# Reading a minibinder interface, residue by residue

A leucine near the end of a helix, oily between two polar neighbours, marks this site on a nucleotidyltransferase domain-containing protein from Chloroflexota. Our binder is a 67-residue helical minibinder.

Target: MAAKTKFVVKLLPNEKKAVREFLAAMNLAYGGVIQSASLFGSKARGDWTQDSDIDIVLVVAGDDHQIRREMIHLLSEIELNYDVLLDVRVISAERWQYYADIKAGLYQNITRDAVPIRMYKKRINSLSRAG

Starting binder: MERRRERFRALLAELLKLIETEKNRTRKRHMLRFLRKVERMWEIDDEDDAIEFLRAFIAALRRRRRQ

Modelled complex:
Amino acid sequence: MAAKTKFVVKLLPNEKKAVREFLAAMNLAYGGVIQSASLFGSKARGDWTQDSDIDIVLVVAGDDHQIRREMIHLLSEIELNYDVLLDVRVISAERWQYYADIKAGLYQNITRDAVPIRMYKKRINSLSRAG
Amino acid sequence: MERRRERFRALLAELLKLIETEKNRTRKRHMLRFLRKVERMWEIDDEDDAIEFLRAFIAALRRRRRQ
């Protein structure tokens, strides 16, 4: 399963814009604590239909409560702007590791299909001062 | 006694009214997909999150209708 250099799954142009805008906004507010973002579900598998949601899992460091509250507001606007549904799950890194350790069904279902979301850009240290 | 359930049902009724009066078929289809999403969240995820998503979506819909 390819998980590197380019976006392996095909998203429609408006779907790509929605996901990029969502992640950019979350990164601006919480970038220091977001450890990974991945697509899963039908979009990641390639068996999506016209009405399929875009399923995303965000693994975050620390307490995820405030992050979820901000995410809810942000998603409401993005979903209406782009006419897409984003089904985003925010899970603490500690809980995610626990699910991995016990081989929880949710963890197995997500990781079986998961495709990392990467914005292919040069990552240069001098550009890490986002503000 | 089931305050979260009553609140969720009230917000669902509010969304259903907005869906019923929505004239744009593409928007109506989107609202129905959102309804399914939030019901799924209520049943298998987090009830408080489901309520918050539903409230936020309704608020965003109403803002856009005024424009």

Every structure and every shift in binding here is a computed prediction, unconfirmed by measurement.

That leucine is the target's L80. Binder helix 3 lies along its helix, while binder helix 2 reaches the target's acidic loops and the strand containing L85. Each candidate is compared with the baseline, the best design so far.

## The target's helix face

Binder F53, on helix 3, rests against target I72 and L75. With F53V, does the binder become less sticky?

Result: No, it is predicted to be about equally sticky, and the baseline stands. Valine keeps I72 but loses L75, and binder H30 and E52 also shed contacts. A full ring seems dispensable for matching phenylalanine here.

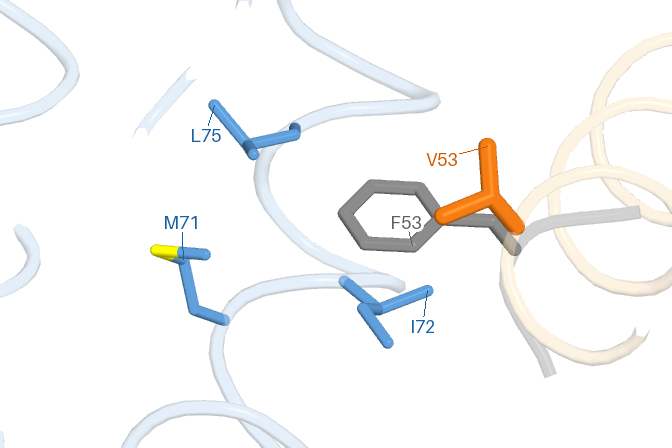
Close-up of F53V near target M71, I72 and L75, with the old side chain gray, the new one orange and target residues blue. Each close-up shows one of several predicted models, with close polar atoms joined by dashes; the description keeps to bonds found in a majority of the models.

How would you describe the impact of F53Y, at that same contact with target I72 and L75?

Result: Positive, by prediction, and Y53 enters the baseline. The ring keeps both hydrophobic partners and hydrogen-bonds to target E79, while binder D49 gains contact with target I72. Tyrosine probably suits an oily patch with a carboxylate at its edge.

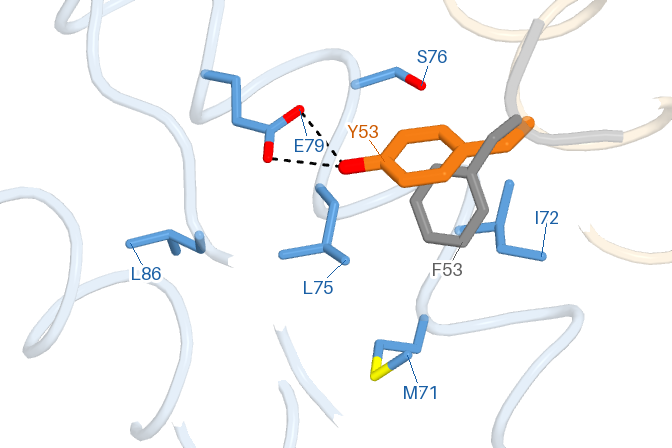
Close-up of F53Y with target I72, L75 and E79 among the residues drawn.

Binder D49, a turn earlier, forms a salt bridge with target R68 and touches I72. Is D49L likely to harm binding?

Result: No, it is predicted to help, and we keep it. Leucine nestles against target R68, R69 and I72, while binder D45 takes over the salt bridge. Arginine has a hydrocarbon stem, so the likely gain is nonpolar contact without sacrificing the charge pair.

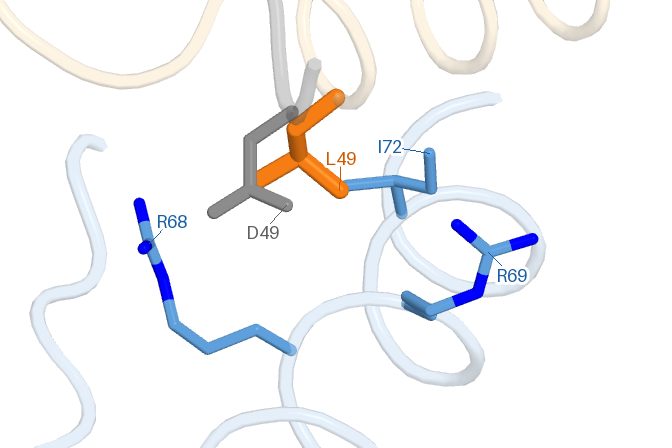
Close-up of D49L with target R68, R69 and I72.

## The loop before the target's strand

Binder H30, on helix 2, leans on target D83 and V84. Does H30V make the binder less sticky?

Result: No, it is modelled as stickier, and V30 joins the baseline. Valine touches the same residues, so the contacts alone do not explain the gain. Perhaps a compact nonpolar group is easier to bury here than a polar ring.

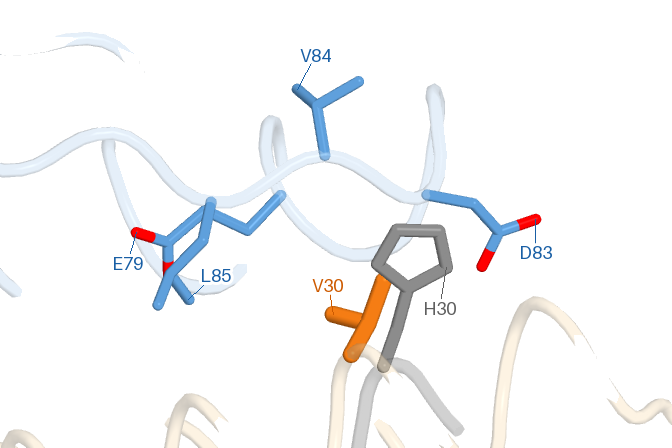
Close-up of H30V with target E79, D83, V84 and L85.

## Binder helices 1 and 2

Binder R3, on helix 1, has no lasting contact with the target. What impact would you expect from R3A?

Result: Negligible, according to the prediction, so R3 stays. Alanine makes no steady contact either, and this charge appears unimportant to the interface.

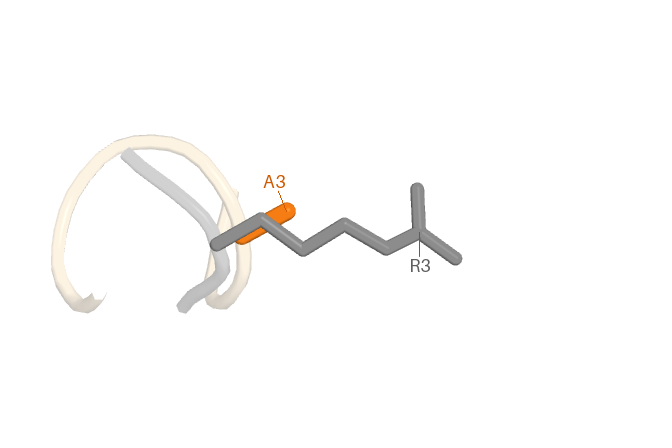
Close-up of R3A, with no target residue near enough to draw.

Binder R40, on helix 2, paired with target D53 in the starting design but has no steady partner in the baseline. Is R40P likely to be harmful?

Result: Yes, it is predicted to weaken binding and is set aside. Proline makes no steady contact either. It lacks the backbone NH that helices rely on, so it may distort the helix carrying binder R33 and K37.

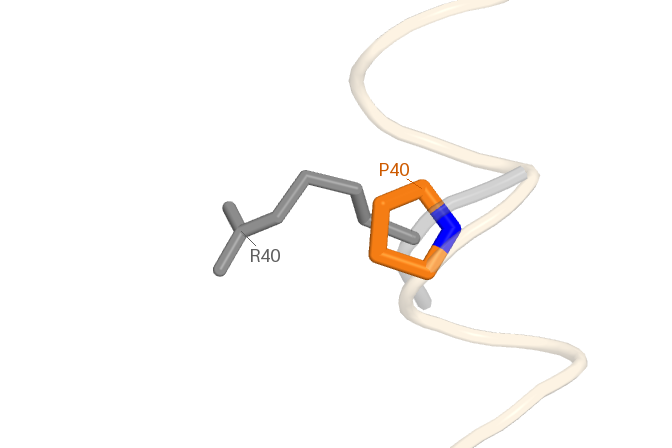
Close-up of R40P, with no target residue in range.

## Beside target S76

Binder A60, on helix 3, touches target S76. Does A60V leave the binder less sticky?

Result: No, computed binding is about the same, and A60 remains. Valine also reaches target E77 and L80, but binder R27 loses its hold on L80 and binder R64 loses its hydrogen bond to the E77 backbone. Gains and losses may cancel.

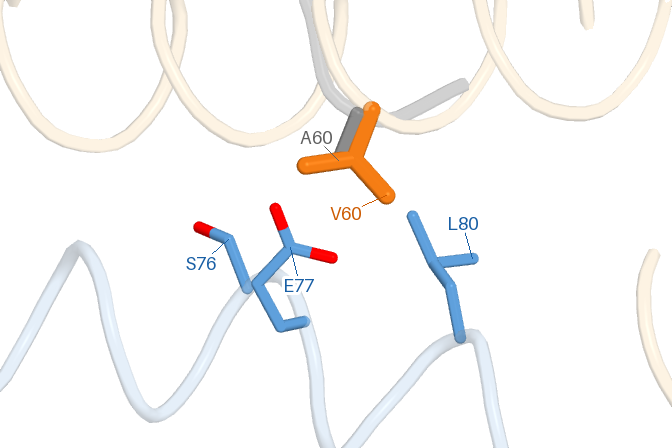
Close-up of A60V with target S76, E77 and L80.

## The binder's framework and rim

Binder W42, on helix 2, has no persistent target partner. How would you describe the impact of W42F?

Result: Negligible, the model suggests, and we keep W42. Phenylalanine also stays clear of the target, though binder K37 loses contact with target L85. The smaller ring seems an adequate stand-in.

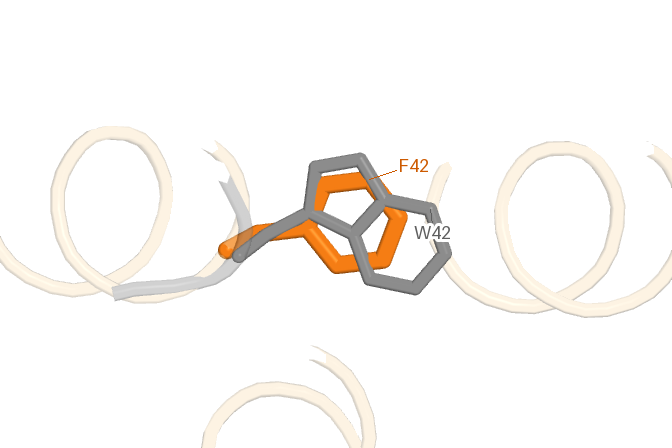
Close-up of W42F, with no target residue close enough to show.

Binder L16, on helix 1, also lies off the interface. Is L16K likely to hurt?

Result: No, it is predicted to be neutral, leaving the baseline unchanged. Lysine finds no target partner, which probably explains why the added charge matters little.

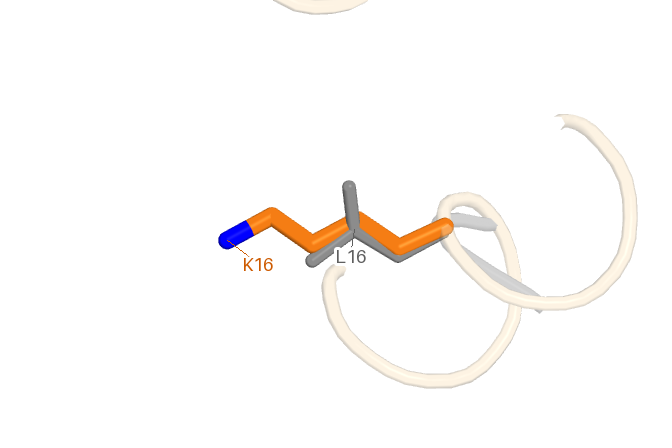
Close-up of L16K, with no target residue drawn.

Binder D45, on helix 2, now holds the salt bridge to target R68. Does D45E make the binder less sticky?

Result: No, it is predicted to be about as sticky, and D45 stays. The longer glutamate has no steady contact, suggesting that this bridge contributes little.

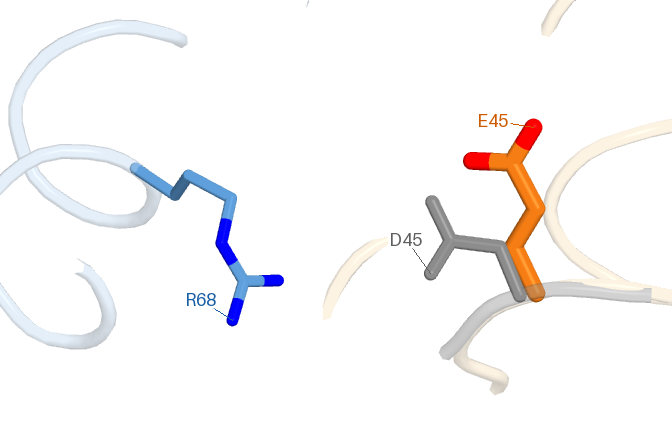
Close-up of D45E with target R68.

Its neighbour in the binder, I44, makes no regular target contact. What is the impact of I44F?

Result: Negligible in the prediction, so I44 is retained. The ring gains no target partner, and extra hydrophobic bulk presumably needs one to help.

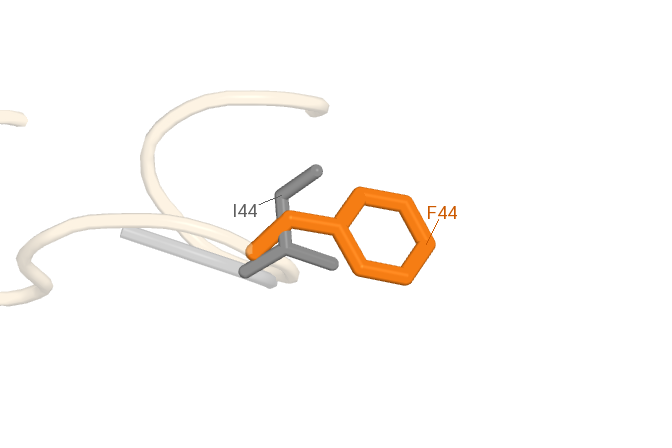
Close-up of I44F, with no target residue within drawing range.

## The target's strand and acidic loop

Binder F34, on helix 2, sits against target L85. Is F34Y likely to be harmful?

Result: Yes, predicted binding is far worse, and F34 stays. Tyrosine still touches L85, but the backbone hydrogen bond from binder F57 to target S76 disappears. Its hydroxyl gains no hydrogen bond to the target, and may be buried unsatisfied or push the helices out of place.

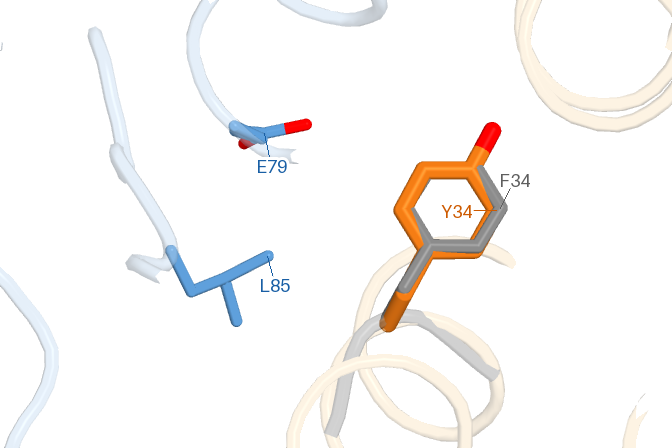
Close-up of F34Y with target E79 and L85.

Binder R29, on the same helix, only grazes target Q50 and D51. With R29K, is the binder less sticky?

Result: No, it is expected to be about equally sticky, so R29 remains. Lysine keeps the charge and just brushes D51, probably too marginal a contact to matter.

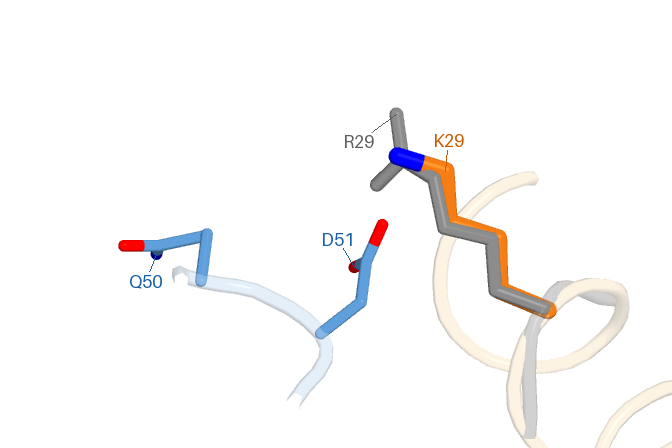
Close-up of R29K with target Q50 and D51.

## Along the target's helix toward L80

Binder Y53 touches target I72 and L75 and hydrogen-bonds to E79. How would you describe the impact of Y53F?

Result: Negative, by prediction, so tyrosine stays. Phenylalanine keeps the hydrophobic contacts but loses the hydrogen bond. Other contacts shift too, including loss of binder D45's bridge to target R68. Together with F53Y, this points to the hydroxyl as the useful feature.

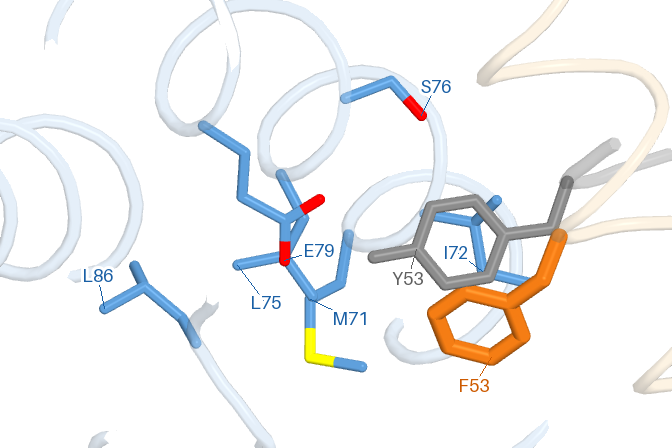
Close-up of Y53F with target I72, L75 and E79 among the residues shown.

Binder R63, late in helix 3, forms a salt bridge with target E77. Is R63L likely to do harm?

Result: No, it is modelled as neutral, and R63 is kept. Leucine has no steady contact, but binder R64 also pairs with E77 and may make this bridge redundant.

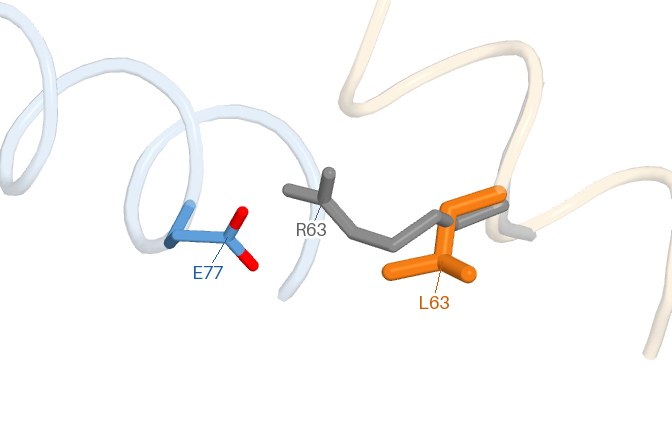
Close-up of R63L with target E77.

Binder L61, also on helix 3, rests on target L80. Does L61K make the binder less sticky?

Result: No, predicted stickiness is about equal, and the baseline stands. Lysine still touches L80, probably through its hydrocarbon stem. Binder T26 and R27 lose their contacts with target D83 and L80 respectively, at little apparent cost.

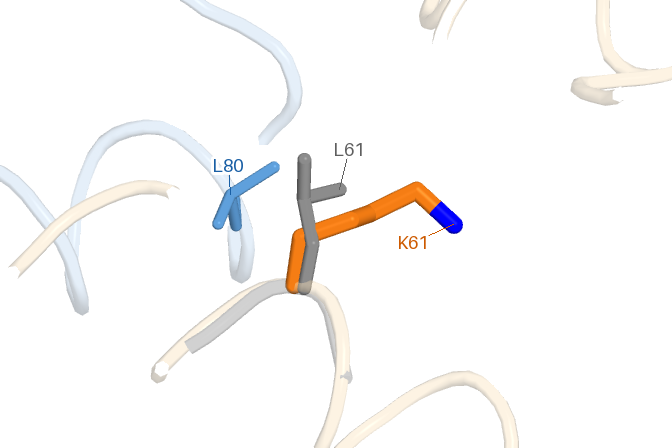
Close-up of L61K with target L80.

## What this target asks of a binder

The best design carries H30V, D49L and F53Y. It is predicted to bind far better than the starting binder, with a confidently modelled interface.

Final binder: MERRRERFRALLAELLKLIETEKNRTRKRVMLRFLRKVERMWEIDDEDLAIEYLRAFIAALRRRRRQ

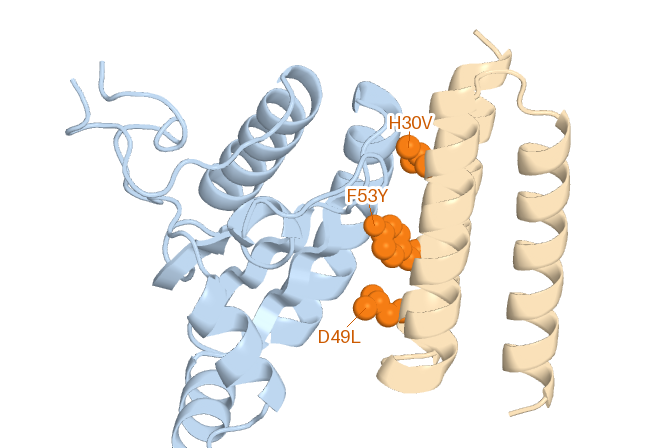
The final complex, with the target pale blue, the binder pale orange and the side chains that differ from the start as orange spheres.

On binder helix 3, the predictions favor leucine at 49, against target R68, R69 and I72, and tyrosine at 53, covering I72 and L75 while bonding to E79. On helix 2, they favor compact valine at 30, beside target D83 and V84, and phenylalanine at 34, against L85.

Binder R33, K37, E52 and R64 supply charge pairs with target D53, E79, R69 and E77 respectively, and binder F57 covers target S76 and L80, though none of these binder positions was varied. The salt bridges from binder 45 and 63 each look dispensable.

The predictions argue against proline at binder position 40, against removing the hydroxyl at 53 and, most strongly, against adding one at 34.